# Editing a nanobody against the putative ribosomal protein YlxQ

A phenylalanine, large and aromatic, sits next to last in the chain of the target, the putative ribosomal protein YlxQ from Clostridia. The sequence used may be one domain of the protein. The binder was a 119-residue nanobody (VHH). Every structure and outcome described here was predicted by computer, and none was measured.

Target: MNNMKNIYSLLGISQKAGKVVSGETKTEWAVRRGKVNLVIIAADSSENTIKKFITLCQNYNVEYRVFGEKDKIGHSIGKNRRAVIAISDPNLTKVIIAKIDSKQFC

Starting nanobody: QVQLQESGGGLVQAGGSLRLSCAASGSRFIINGTGWYRQAPGKLRELVAAIFGGDRTDYADSVKGRFTISRDNAKNTVYLQMNSLKAEDTAVYYCNAFAYVNGRLYSYWGQGTQVTVSS

This is the structural model for those sequences.
């Protein structure tokens, strides 16, 4: 039932709750400091960016998903294009992951 | 484009074990999730196990505790360890992966590998 629009709405809710870190530099530091539960990497990001953040998340044992588009991610949180954001809330992480994953194996 | 190759199927006695492999190859792809499906003769294809980024896993109730899905990211290979096999596990097992290619998400399937469990 839910579509991509519902996932972007959850990102917006997360931002309003103060639970989003956005941008490559800020997200990298938040991962290294253990401050985030989920990294979202836009699917239209450069290959180098995607590989960098997948490797970073694997090394720090942080959950990640490749999802969405830079423009739509940025818009959902009231910002310009964002290749990378992170969620700093375990409960929002669980809900967002469930919605992303349900789209892949219906 | 992405190609998936399953291996590790065969004939095994009930109570035995098999390990299936699904190796992904191709150029410029990023796998977002991989699943194993199975289809027995006369039955619908069913999801058996799935693994996502961050190694989150999901299992069908009928295989929980007996099957384990895992991933080797360096090899782009996903494994299905099948223990305590039963006759009802007999099926063709298919690997399915969702991969980003040029910023778009595509679904890819392998050709399948036969698993036969004799009683």
């Amino acid at each position: 039932m839910n579509n991509m629009k519902n996932i972007y709405s959850l990102l917006g809710i997360s931002q309003k709750a103060g639970k989003v870190v956005s941008g490559e530099t800020k997200t990298e530091w938040a991962v290294r400091r253990g401050k985030v539960n989920l990294v979202i990497i836009a699917a239209d990001s450069s290959e180098n960016t995607i590989k960098k953040f997948i490797t970073l998340c694997q090394n720090y044992n942080v959950e990640y998903r490749v999802f969405g588009e830079k423009d739509k991610i940025g818009h959902s949180i009231g910002k310009n294009r964002r290749a990378v954001i992170a969620i700093s809330d375990p409960n929002l992480t669980k809900v967002i992951i469930a919605k992303i994953d349900s789209k892949q194996f219906c | 484009q992405v190609q998936l190759q399953e291996s590790g199927g065969g004939l095994v006695q009930a109570g035995g074990s098999l390990r299936l492999s699904c190796a992904a190859s191709g150029s410029r792809f990023i796998i977002n999730g991989t699943g194993w499906y199975r289809q027995a003769p006369g039955k619908l294809r069913e999801l058996v196990a799935a693994i996502f980024g961050g190694d989150r896993t999901d299992y069908a109730d009928s295989v929980k505790g007996r099957f384990t899905i895992s991933r080797d990211n360096a090899k782009n290979t996903v494994y299905l360890q099948m223990n305590s096999l039963k006759a009802e596990d007999t099926a063709v097992y298919y690997c399915n992966a969702f991969a980003y290619v040029n910023g778009r998400l595509y679904s890819y399937w392998g050709q399948g590998t036969q698993v036969t469990v004799s009683s």

Residues are numbered sequentially along each chain, without an antibody numbering scheme. Each edit changed the nanobody and was judged against the working design, meaning the best one so far. At first this was the starting sequence, which could not be placed reliably on the target.

Design 1. T34->G removed a small polar side chain from CDR1, with no dependable contacts to go on. The edit was predicted to be harmful and was dropped. The nanobody still had no settled position, so contacts could not explain the result.

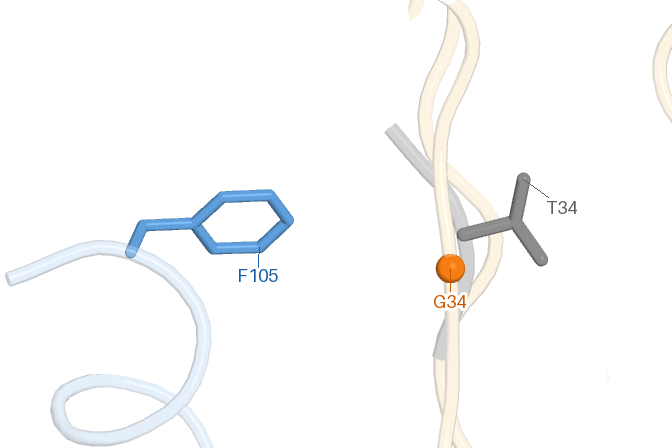
T34->G near target F105, with the old side chain in gray, the new residue in orange and target residues in blue. In every panel, a dashed line is a polar contact in that particular model; the text goes by what most predictions agree on, which may be fewer bonds.

Design 2. N32->L replaced a polar CDR1 residue, whose partners were likewise uncertain, with a hydrophobic one. This was predicted to be beneficial, and it became the working design. The leucine rested against V66 on a target strand. Leucine and valine can shield each other from water, which probably helped the nanobody settle into a defined position.

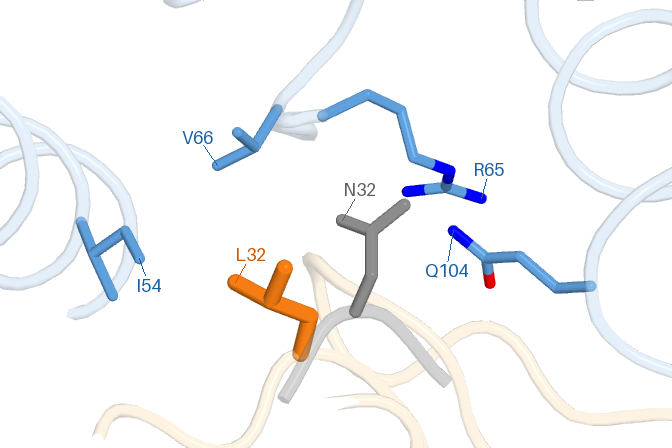
N32->L with target I54, R65, V66 and Q104.

Design 3. R28->N shortened and neutralized a CDR1 arginine that formed a salt bridge with E47, on a target helix. The change was predicted to be deleterious, and the arginine stayed. The modelled placement became unreliable, plausibly because asparagine has neither the charge nor the reach to pair with that glutamate.

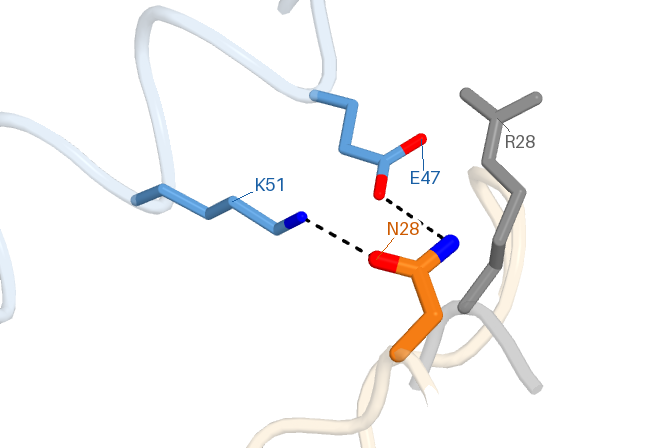
R28->N with target E47 and K51.

Design 4. F98->Y added a hydroxyl to a CDR3 ring lying against target Q104. In this background the edit was predicted to be harmful, and it was not kept. Tyrosine lay against the same glutamine, so the contacts offered no explanation.

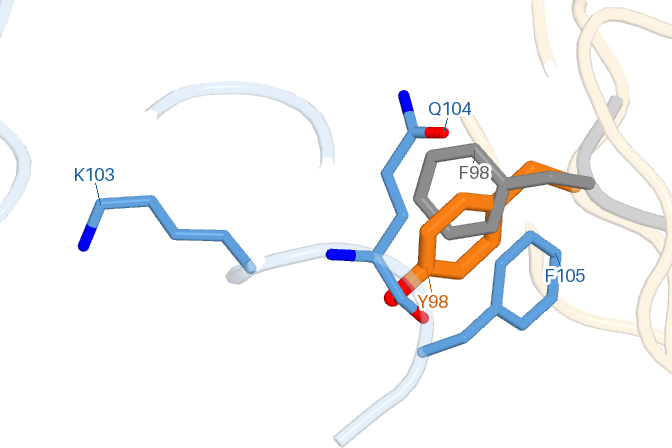
F98->Y with target K103, Q104 and F105.

Design 5. R28->G took away the whole side chain that paired with target E47. It was predicted to be deleterious and was discarded. As with asparagine, no dependable arrangement emerged, which suggested that the charge pair helped hold CDR1 in place.

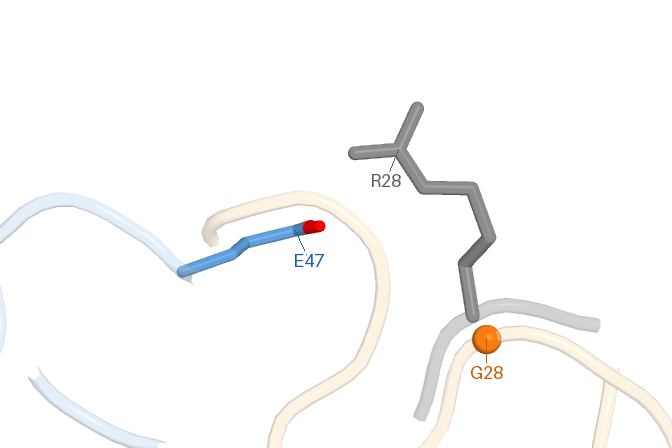
R28->G with target E47.

Design 6. R56->S shortened a CDR2 arginine that leaned on target I97 and made a salt bridge with D101, while sitting close to the like charge of target R65. Serine was predicted to be harmful, so R56 remained. The complex lost its defined geometry. The salt bridge was apparently worth more than any relief from repulsion.

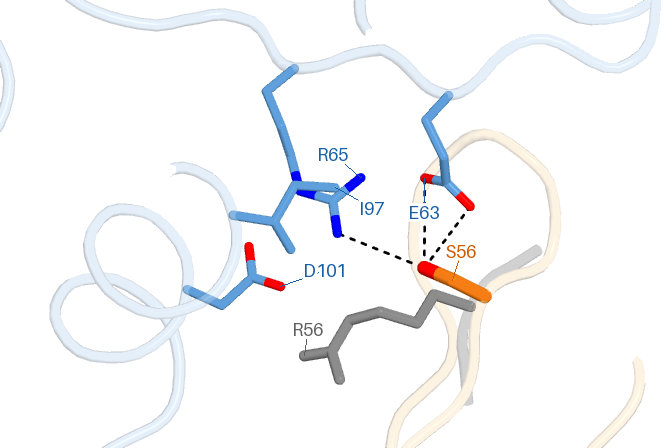
R56->S with target E63, R65, I97 and D101.

Design 7. G53->Y put a large ring on a CDR2 glycine whose backbone hydrogen-bonded to target R65. Predicted to be strongly deleterious, the edit was rejected. The variant could not be positioned with confidence. A backbone bond requires a close approach, and there was probably no room for tyrosine.

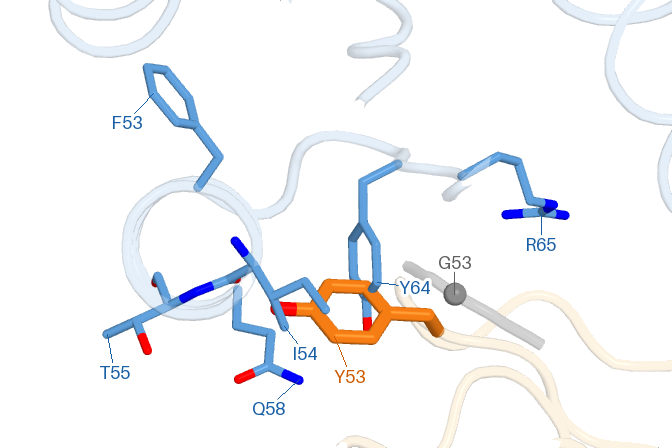
G53->Y laid onto the earlier design's pose, with target I54, Q58, Y64 and R65.

Design 8. A50->Y enlarged a CDR2 alanine that touched the ring of target F105. This was predicted to be very harmful, and alanine was retained. No trustworthy placement remained, perhaps because tyrosine filled the space that the target's ring had occupied.

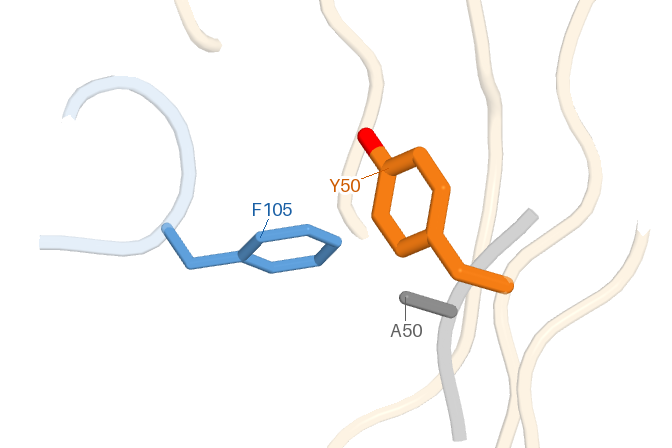
A50->Y with target F105.

Design 9. Y100->F removed the hydroxyl from a CDR3 tyrosine that hydrogen-bonded to the backbone of target S45 and nestled against target E47 and I50. Small as it was, the edit was predicted to be highly deleterious and was dropped. The nanobody's position became uncertain even though the ring remained, pointing to the hydroxyl's bond as an anchor.

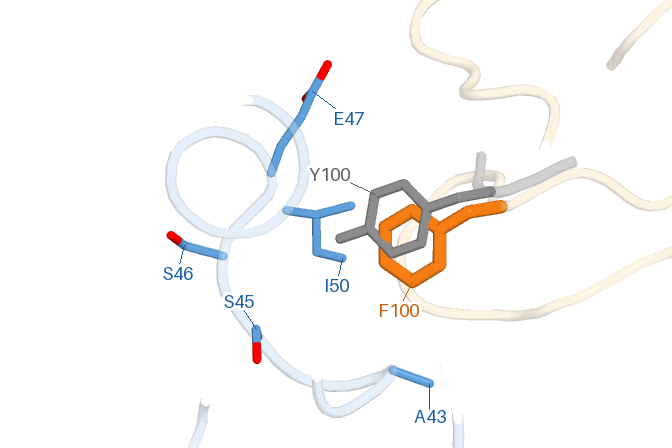
Y100->F with target A43, S45, S46, E47 and I50.

Design 10. A50->I placed a branched aliphatic side chain where alanine met target F105. It was predicted to be severely harmful and was set aside. The model again gave no reliable complex. Isoleucine and tyrosine differ in chemistry but both exceed alanine in size, so crowding was the likeliest shared cause.

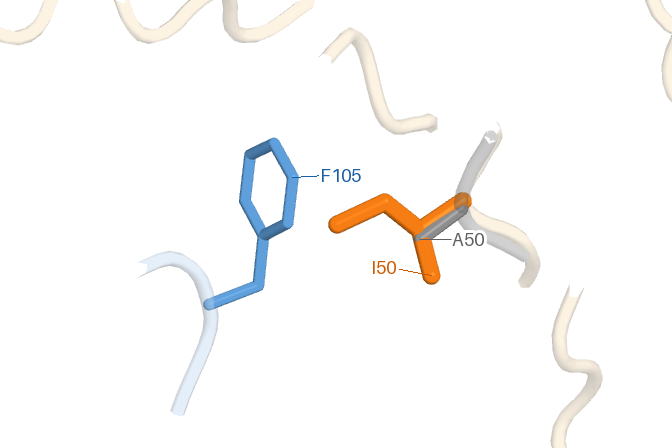
A50->I laid onto the earlier design's pose, with target F105.

Design 11. Y100->M substituted a flexible hydrophobic chain for the tyrosine that contacted target S45, E47 and I50. Methionine was predicted to be strongly deleterious, and Y100 stayed. The placement was once more in doubt. Like phenylalanine, methionine cannot donate a side-chain hydrogen bond, so hydrophobic contact alone seemed insufficient here.

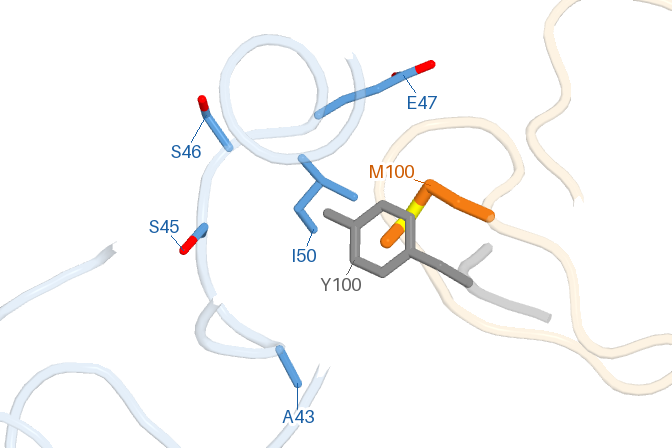
Y100->M with target A43, S45, S46, E47 and I50.

Design 12. N96->G deleted the side chain of an asparagine at the base of CDR3 that pressed against target F105. The edit was predicted to be harmful and was not adopted. Glycine only grazed the ring, probably leaving a gap beside it.

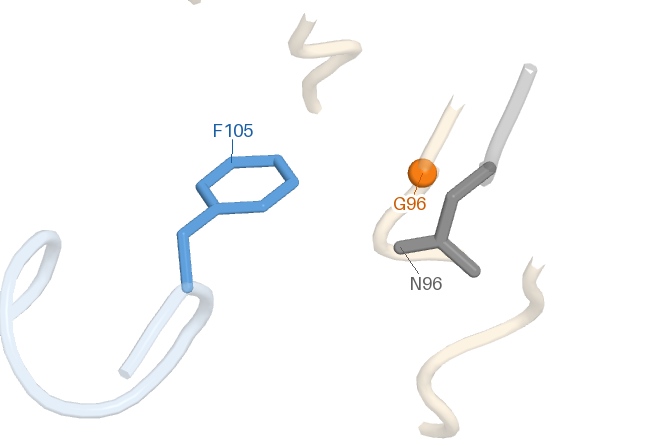
N96->G with target F105.

Design 13. S107->N lengthened a CDR3 serine that had no persistent contact with the target. This was predicted to be highly beneficial, and it joined L32 in the working design. Asparagine hydrogen-bonded to the backbone of target Q104, and nanobody F52 also came into contact with that glutamine. The longer amide probably reached a partner that serine could not, steadying the target's C-terminal end.

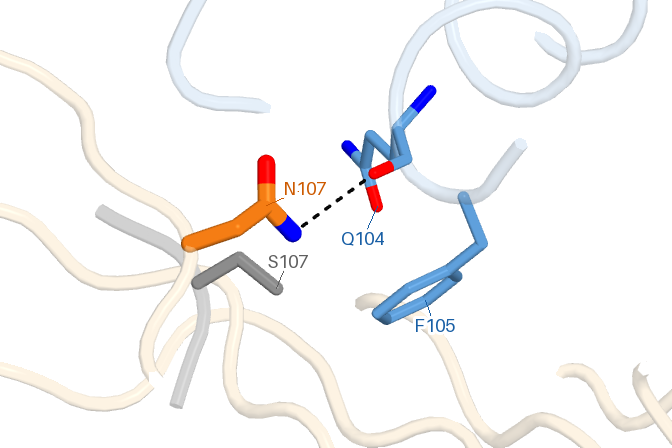
S107->N with target Q104 and F105.

Design 14. F52->K put a positive charge in place of a CDR2 ring that lay against target D101, Q104 and F105. The swap was predicted to be neutral, and the working design kept F52. Lysine still touched D101 and F105 and added a salt bridge with D101, but lost Q104. The backbone bond of nanobody G53 moved from target R65 to Y64, nanobody G54 gained one to target E63, and nanobody N96 lost contact with target F105. Gains and losses appeared to cancel.

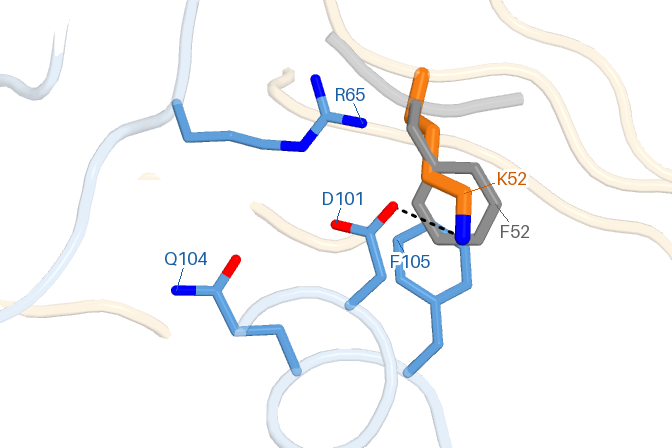
F52->K with target R65, D101, Q104 and F105.

Design 15. F98->K gave lysine to the CDR3 position whose ring now touched both Q104 and F105 of the target. It was predicted to be very deleterious and was discarded. Lysine reached only Q104, and nanobody N96 also parted from F105. Nanobody Y100 lost a bond to the backbone of target E47 and gained backbone bonding and contact at target A43, which nanobody L105 no longer touched. Losing the ring seemed to unsettle much of CDR3.

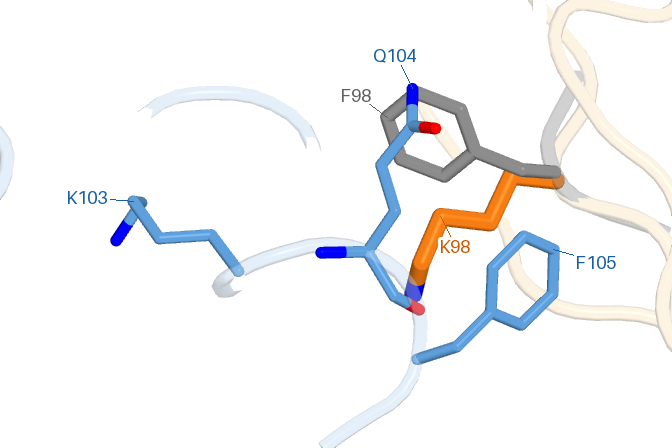
F98->K with target K103, Q104 and F105.

Design 16. F98->Y repeated the edit of design 4, now with N107 present and the old ring against target Q104 and F105. This time it was predicted to be helpful, and it entered the working design. Tyrosine kept both contacts, so these did not reveal what the hydroxyl added. The backgrounds differed only at nanobody position 107, suggesting that N107 created a setting that suited tyrosine.

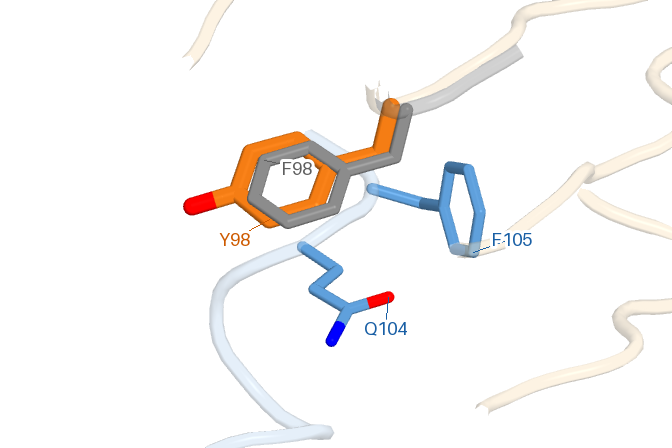
F98->Y with target Q104 and F105.

Design 17. G54->D added an acidic side chain to a CDR2 glycine that lightly brushed target E63, Y64 and R65. Aspartate was predicted to be extremely harmful, and glycine stayed. No convincing placement survived. Repulsion from E63, crowding against the strand or the loss of glycine's backbone freedom could each have been responsible.

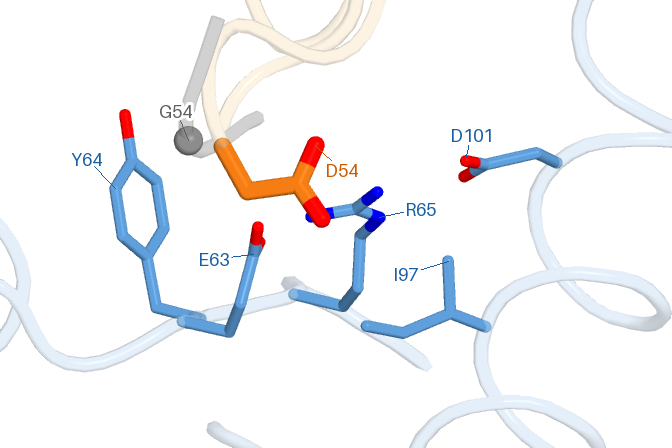
G54->D laid onto the earlier design's pose, with target E63, Y64, R65, I97 and D101.

Design 18. R56->S was tried again, with the arginine still near target R65 and both touching and salt-bridging target D101. The edit was predicted to be strongly deleterious and was rejected. Serine hydrogen-bonded to target E63 instead, while nanobody framework residue Y37 lost its bond to the backbone of target C106. As in design 6, serine seemed unable to make up for the salt bridge.

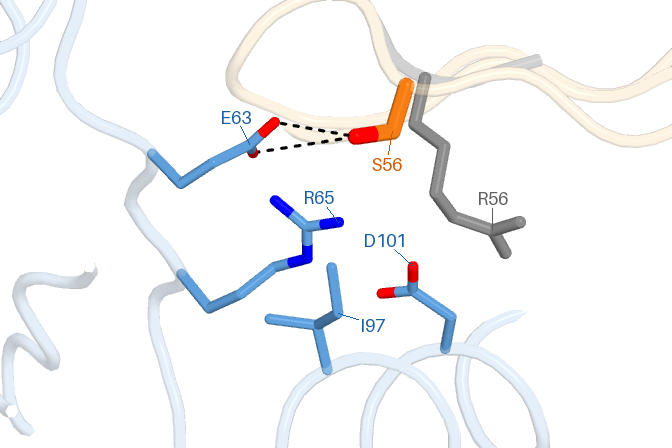
R56->S with target E63, R65, I97 and D101.

The best overall was design 16, carrying N32->L, S107->N and F98->Y. It was predicted to be far better than the start, with a confidently modelled interface.

Final nanobody: QVQLQESGGGLVQAGGSLRLSCAASGSRFIILGTGWYRQAPGKLRELVAAIFGGDRTDYADSVKGRFTISRDNAKNTVYLQMNSLKAEDTAVYYCNAYAYVNGRLYNYWGQGTQVTVSS

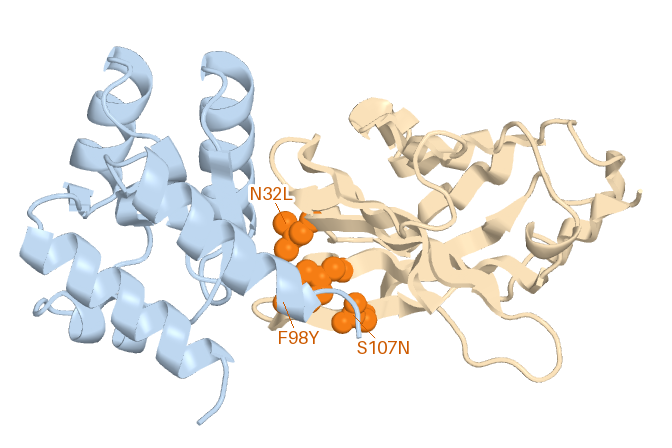
The final complex, with the target in pale blue, the nanobody in pale orange and the side chains that differ from the start as orange spheres.

The predictions favored a binder that surrounds target F105. Nanobody A50, F52, N96 and Y98 lined that ring, together with the untested framework residues Y37 and L47. Position 50 was best left small, position 96 did better with asparagine than with glycine, and position 98 preferred an aromatic ring, with tyrosine ahead only once N107 was present. Position 52 accepted either phenylalanine or lysine. Alongside, the favored design used the amide of N107 to bond to the backbone of target Q104.

Elsewhere, the models favored arginines at nanobody positions 28 and 56, facing target E47 and D101, and a leucine at 32 against target V66. They also favored tyrosine at nanobody 100, bonding to the backbone of target S45 and E47, and glycines at 53 and 54 beside the target strand. On this computed evidence, the changes to avoid are added bulk at nanobody 50 or 53, aspartate at 54, lysine at 98, glycine at 34 or 96, and the loss of either arginine or the Y100 hydroxyl.